# Designing a minibinder for a bacterial DUF1330 domain-containing protein

Target sequence: MSAAYLVGHVTVKNNDKWAEYRSKVPATLAPWGAELVFRGTQAASYAGEMAHPEIVVIRFPDQAAVDQWHRSAAYQALLPVRALAAEVVLTSYQD

Starting design: SEEIRERILRAFREWMERASLSELESFAEGYREFRDEARRTGDYRQLKAFLNMHAYRDDPELRNAGELLVEALDRLYEELLERIRRQ

This is the structural model for those sequences.
Amino acid sequence: MSAAYLVGHVTVKNNDKWAEYRSKVPATLAPWGAELVFRGTQAASYAGEMAHPEIVVIRFPDQAAVDQWHRSAAYQALLPVRALAAEVVLTSYQD
Amino acid sequence: SEEIRERILRAFREWMERASLSELESFAEGYREFRDEARRTGDYRQLKAFLNMHAYRDDPELRNAGELLVEALDRLYEELLERIRRQ
């Protein structure tokens, strides 16, 4: 089975709520074998538009793990804080 | 090795000094829960994943350090709780 990569493109709206969200997200990810690959800020644009300057990339063992994490009660409980904290585009990719 | 372990411990202590009370409390709660589960089951994979997700991981030398940190962090857990109490 191929690994899957969760990619978030983020614009932070409220720094305190974003810090709260970030402090609680690791516990929701750990049961599913997730690993932080990369965080960063857009440095340049060479083609197309990306409205959200921050990026996070998280690798999961497979796409099923991403789906299970996303629908988990633990993660879903964080959606109200996430909504106050940031605008997020959250997608997954398989290799 | 002992050198890598000492670097990990130093990085974690430095993170504790910068972290907010909310970050410290969230970490302490998660660490206790995943540690207790790991001790009960003998399976440390979730605890390692939890540790690898935290902000001190931004240091490239500490990527995949969770296993080494698991071995060391029991020594630091009392320091973490004391720091939380001082907040």
């Amino acid at each position: 089975m191929s690994a899957a990569y969760l990619v978030g493109h983020v614009t932070v709206k409220n720094n305190d709520k974003w810090a709260e969200y970030r402090s609680k997200v690791p516990a929701t990810l750990a049961p599913w074998g997730a690993e932080l690959v990369f965080r960063g800020t857009q440095a340049a644009s060479y083609a197309g538009e990306m409205a959200h300057p921050e990026i996070v990339v998280i690798r999961f063992p497979d796409q099923a793990a991403v789906d299970q994490w996303h629908r988990s009660a633990a993660y879903q409980a964080l959606l109200p804080v996430r909504a106050l904290a940031a605008e997020v585009v959250l997608t997954s990719y398989q290799d | 090795s002992e050198e890598i372990r000492e670097r990990i411990l130093r990085a974690f202590r430095e993170w504790m000094e910068r972290a907010s009370l909310s970050e410290l409390e969230s970490f302490a709660e998660g660490y206790r829960e995943f540690r207790d589960e790991a001790r009960r089951t003998g399976d440390y994979r979730q605890l390692k994943a939890f540790l690898n997700m935290h902000a001190y991981r931004d240091d490239p030398e500490l990527r995949n350090a969770g296993e080494l940190l698991v071995e060391a962090l029991d020594r630091l857990y009392e320091e973490l709780l004391e720091r939380i109490r001082r907040q």

All structures and binding effects here are computed, not measured, and may be mistaken.

## M53I and H54Y

What happens when the binder's helix 3 takes M53I and H54Y? Predicted binding is reduced. Originally M53 lies against target P26, L29, E35 and L36, and H54 against P26. The variant cannot be placed reliably, so contacts offer no explanation, and the starting sequence remains the working design.

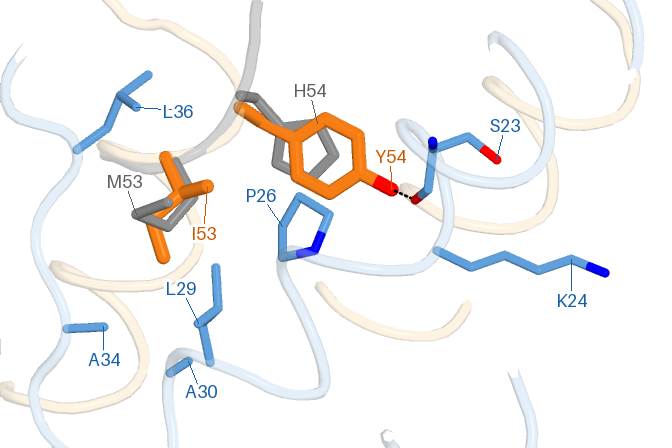
M53I and H54Y near target P26, L29 and L36, with old side chains gray, new ones orange and target residues blue. Only one of the repeated predictions is pictured each time, with dashes for its possible hydrogen bonds; the description keeps to bonds found in a majority of the models.

## E23Q

How does E23Q fare in helix 2? It is expected to hurt. Binder E23 rests against target S23, and glutamine keeps its size while removing its charge. No dependable pose emerges to show why that matters, and E23 stays.

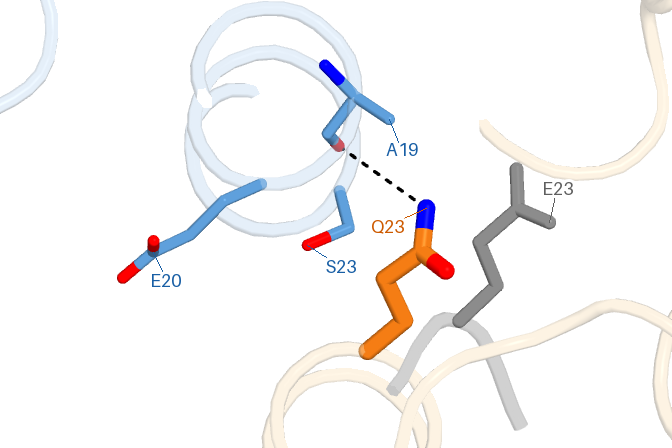
E23Q beside target A19, E20 and S23.

## Q46L and M53F

What about Q46L with M53F, both in helix 3? Predicted binding is greatly reduced. Binder Q46 sits on target P31, and M53 near P26 and L36. A rigid ring may fit poorly where methionine can bend, but the pose is uncertain and either replacement could be responsible. Neither is kept.

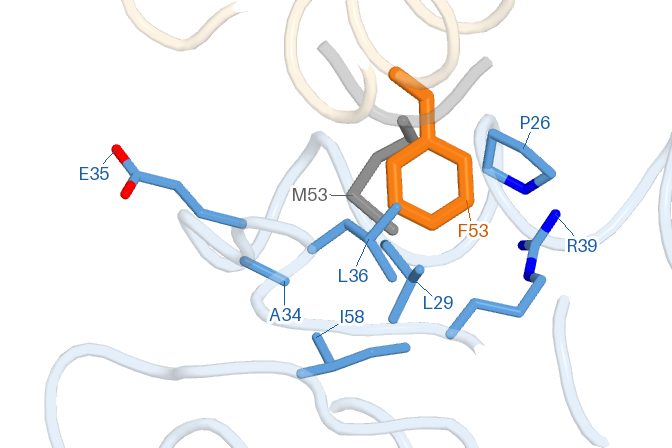
M53F among target P26, L29, E35 and L36.

## S26D

What does S26D do in helix 2? Predicted binding is improved. Like serine, the binder's aspartate hydrogen-bonds to target S23, but it also packs against target K24 and forms a salt bridge with it. That charge pairing probably explains the gain, and D26 enters the working design.

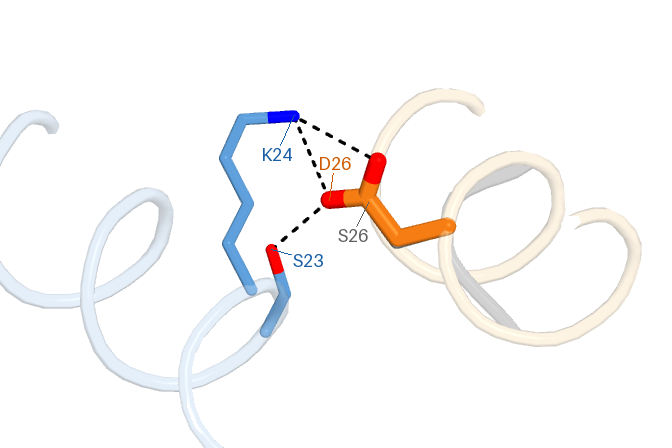
S26D beside target S23 and K24.

## R57Q and L73G

How does R57Q in helix 3 combine with L73G in helix 4? The result is expected to be a stronger binder. In the working design, R57 lies against target L36, close to the positive R22 and R39. Neutral glutamine only grazes L36 but plausibly relieves the repulsion. Binder position 73 has no lasting target contact either way, though this round cannot separate the replacements. Both carry forward.

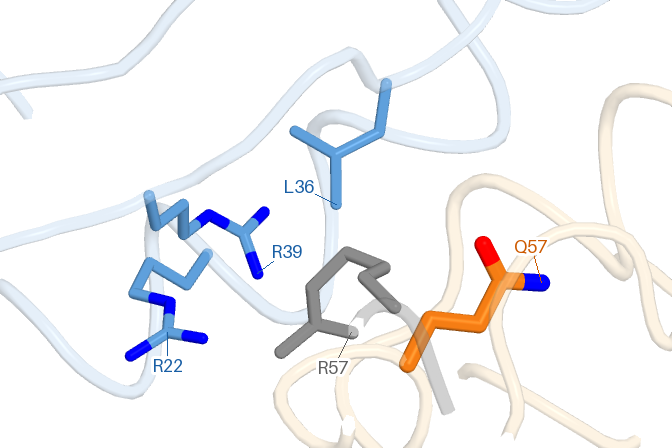
R57Q near target R22, L36 and R39.

## M53I and D58L

What follows from M53I with D58L in helix 3? The pair is expected to help, and both are adopted. Isoleucine keeps only target P26 and L29 from methionine's contacts, while leucine gives up D58's salt bridges to target R22 and R39. Meanwhile, binder Y56 gains packing on target V37 and F38 and a hydrogen bond to the R39 backbone. That new hold on the target's strand may outweigh the losses.

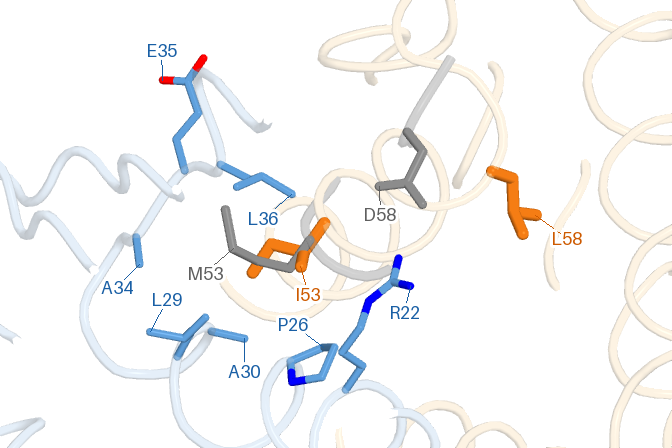
M53I and D58L with target R22, P26, L29 and L36.

## F34E and Q57W

Where do F34E in helix 2 and Q57W in helix 3 lead? Predicted binding falls sharply, and both are dropped. Tryptophan trades glutamine's hydrogen bond to the target R22 backbone for packing on target R22, L36, R39 and V56 and a backbone bond to R39. But binder F34 covered target A27, A30 and P31, whereas glutamate hardly reaches A30. Uncovering that nonpolar patch probably costs more than the added contacts repay.

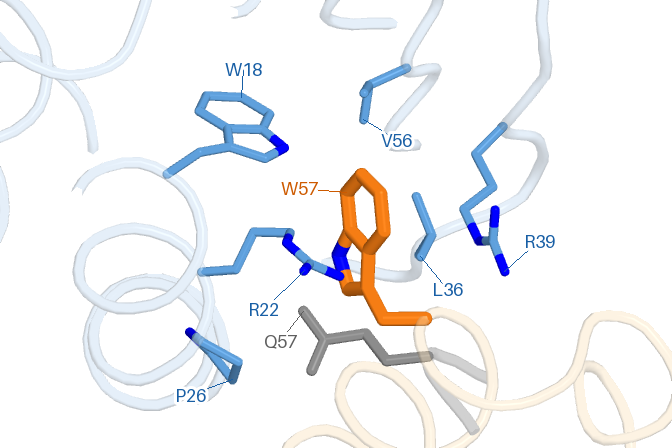
Q57W among target R22, L36, R39 and V56.

## D26S and Y56K

And D26S with Y56K? This is expected to be a much weaker binder, with no reliable pose, and is set aside. Serine cannot keep D26's salt bridge to target K24. Lysine removes the ring lying along target L36, V37 and F38 and could bring positive charge near R39. Either might contribute.

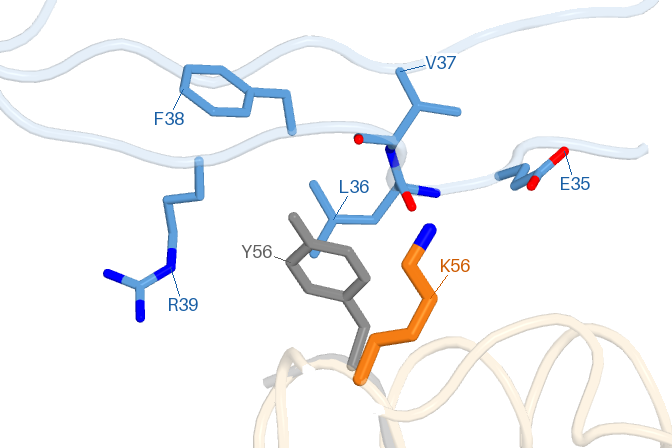
Y56K, laid onto the earlier design's pose, beside target L36, V37, F38 and R39.

## Q46K

Does Q46K matter in helix 3? Predicted binding is essentially unchanged. Both binder side chains lean on target P31, suggesting that their shared carbon stem serves this contact whatever the tip. Q46 stays.

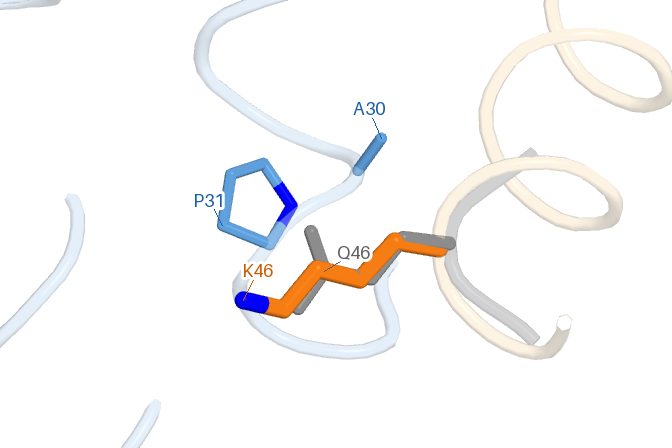
Q46K beside target A30 and P31.

## R75E

What does the charge reversal R75E do in helix 4? It leaves predicted binding about the same, which fits a binder position where neither residue steadily touches the target. The working design keeps R75.

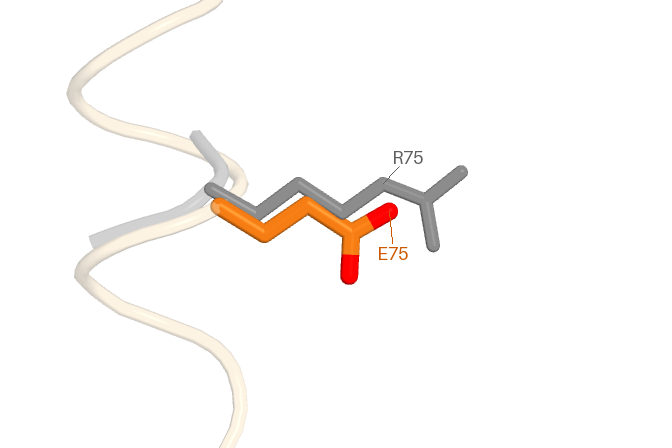
R75E, with no target residue close enough to be drawn.

## E23D and R63M

How about E23D in helix 2 with R63M in a loop? They are expected to hurt badly and are discarded. Binder E23 only brushes target A19 and S23, while aspartate hydrogen-bonds to S23. Binder residue 63 skims target L36 and V37 either way. These contacts do not explain the loss.

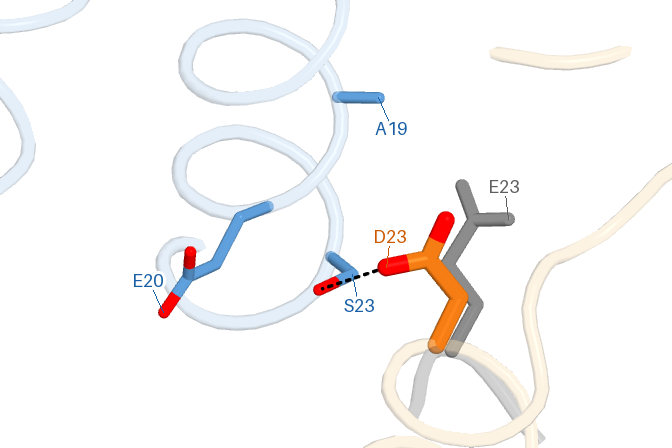
E23D near target A19, E20 and S23.

## F34Y and N64R

What comes of F34Y with the loop replacement N64R? Predicted binding is greatly reduced, so neither stays. Tyrosine keeps the binder's packing on target A27, A30 and P31 and adds a hydrogen bond to the A27 backbone. Arginine turns a glancing contact with target E35 into a salt bridge. Polar groups must shed water to form such bonds, but the contacts alone leave this outcome unexplained.

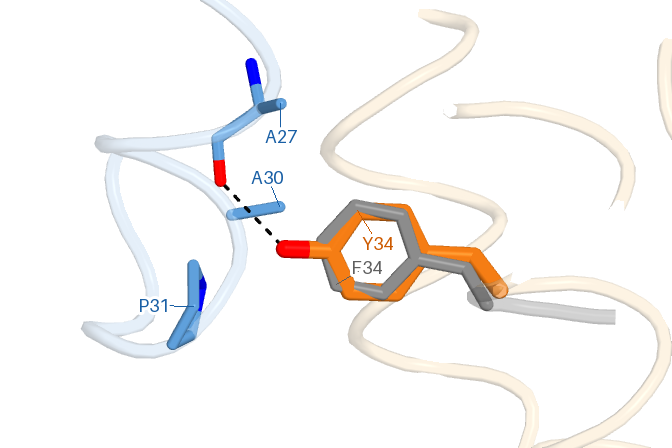
F34Y against target A27, A30 and P31.

## D26S and H54F

What if D26S is paired with H54F? Predicted binding is improved, and both join the working design. Serine still packs on target K24 but loses the salt bridge and the bond to S23. Phenylalanine extends histidine's contact with target P26 to S23. Binder S22 now hydrogen-bonds to target K24, and binder E23 to the target E20 backbone, while Y56 loses its bond to R39. Since S26D alone was favorable earlier, the nonpolar ring may drive the gain, though it is never tested alone.

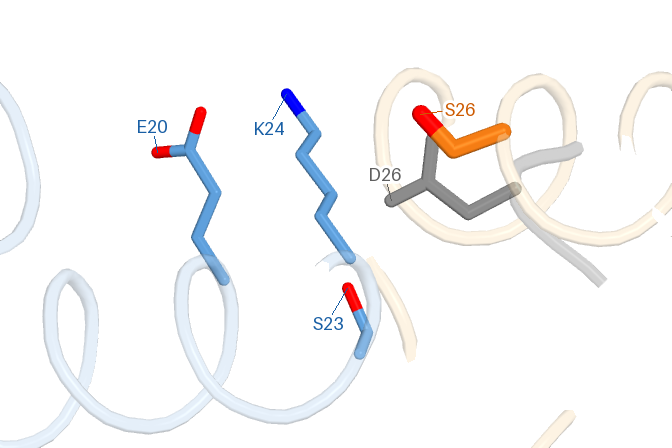
D26S near target E20, S23 and K24.

## F54Y and Y56H

How do F54Y and Y56H fare in helix 3? The variant is expected to be a weaker binder and is not kept. Y54 adds a hydrogen bond to the target S23 backbone. The smaller H56 loses target F38 and bonds to the backbone of L36 instead of V37. Binder I53 also loses its current packing on target A34 and L36, and binder S22 its bond to K24. Thinner coverage of the strand is a plausible cause.

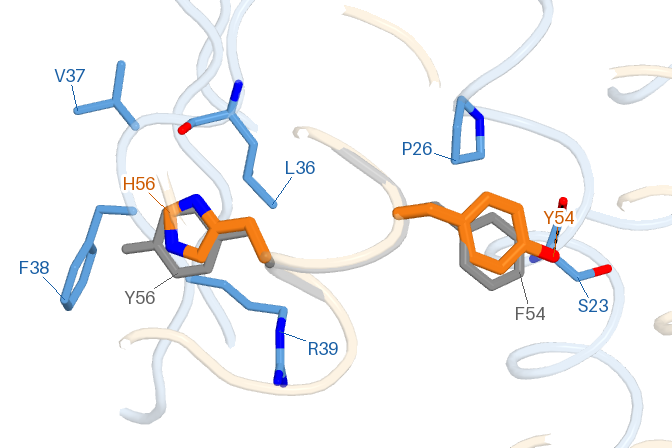
F54Y and Y56H with target S23, P26, L36, V37 and F38.

## F34I and I53V

What is the effect of F34I with I53V? Predicted binding drops steeply, and the working design stands. Binder I34 holds target A27 but loses A30 and P31, while V53 holds P26 and L29 but loses A34 and L36. Both replacements remain hydrophobic, so the likely problem is reach.

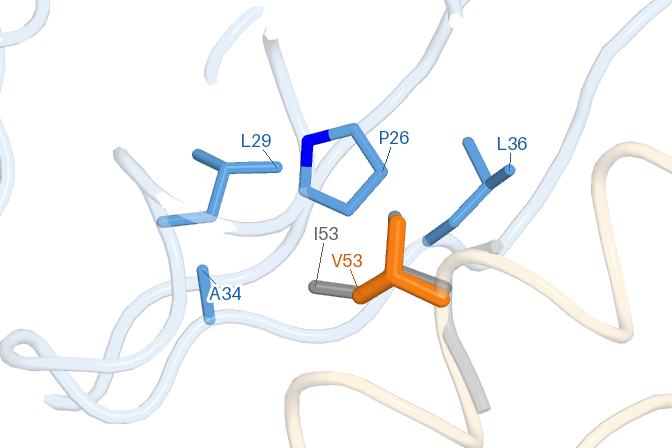
I53V near target P26, L29, A34 and L36.

## S26G and F34L

What do S26G and F34L do in helix 2? They are expected to hurt severely and are left out. Glycine, which tends to loosen helices, scarcely meets target K24, where serine packed. Leucine only grazes target A27 and A30 and misses P31. Binder S22 and E23 lose their hydrogen bonds too, suggesting that the helix sits less snugly.

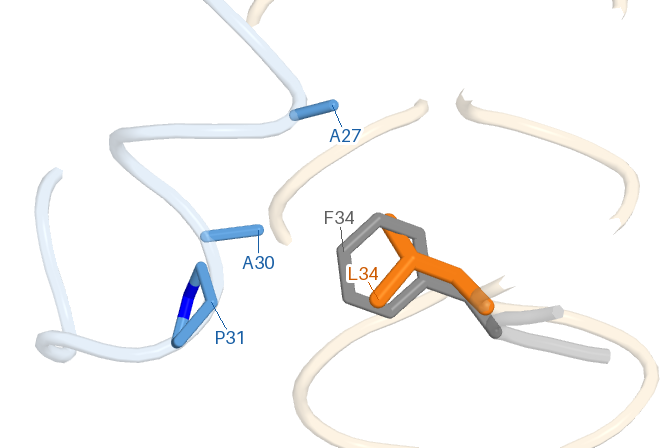
F34L beside target A27, A30 and P31.

## What this target wants

The best design overall is the one formed by D26S and H54F. It differs from the start by M53I, H54F, R57Q, D58L and L73G, has a confidently modelled interface, and is expected to be a much stronger binder.

Final design: SEEIRERILRAFREWMERASLSELESFAEGYREFRDEARRTGDYRQLKAFLNIFAYQLDPELRNAGELLVEAGDRLYEELLERIRRQ

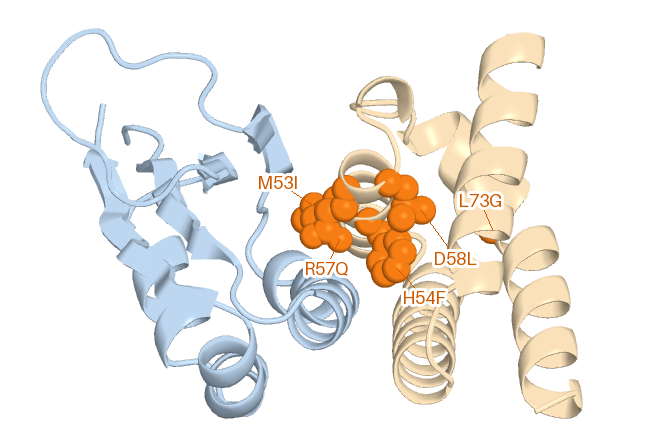
The whole final complex, with the target pale blue, the binder pale orange and side chains that differ from the start as orange spheres.

The predictions favor nonpolar cover along the target's helix: binder F34 over A27, A30 and P31, F50 over P26 and A27, A49 on A30, and F54 over S23 and P26. Binder I53 spans the target's helix and strand at P26, L29, A34 and L36, while Y56 lays its ring along L36, V37 and F38 and hydrogen-bonds to the backbone.

Around that core they favor polar side chains: binder S22 and a serine or aspartate at 26 near target K24, binder E23 against target E20 and S23, and neutral Q57 by target R22. Binder position 46 accepts glutamine or lysine.

They argue against positive charge near target R22 and R39, shrinking binder residue 53 to valine, and replacing F34 or Y56, although all that evidence comes from paired replacements. Extra hydrogen bonds or salt bridges are no guarantee of better predicted binding.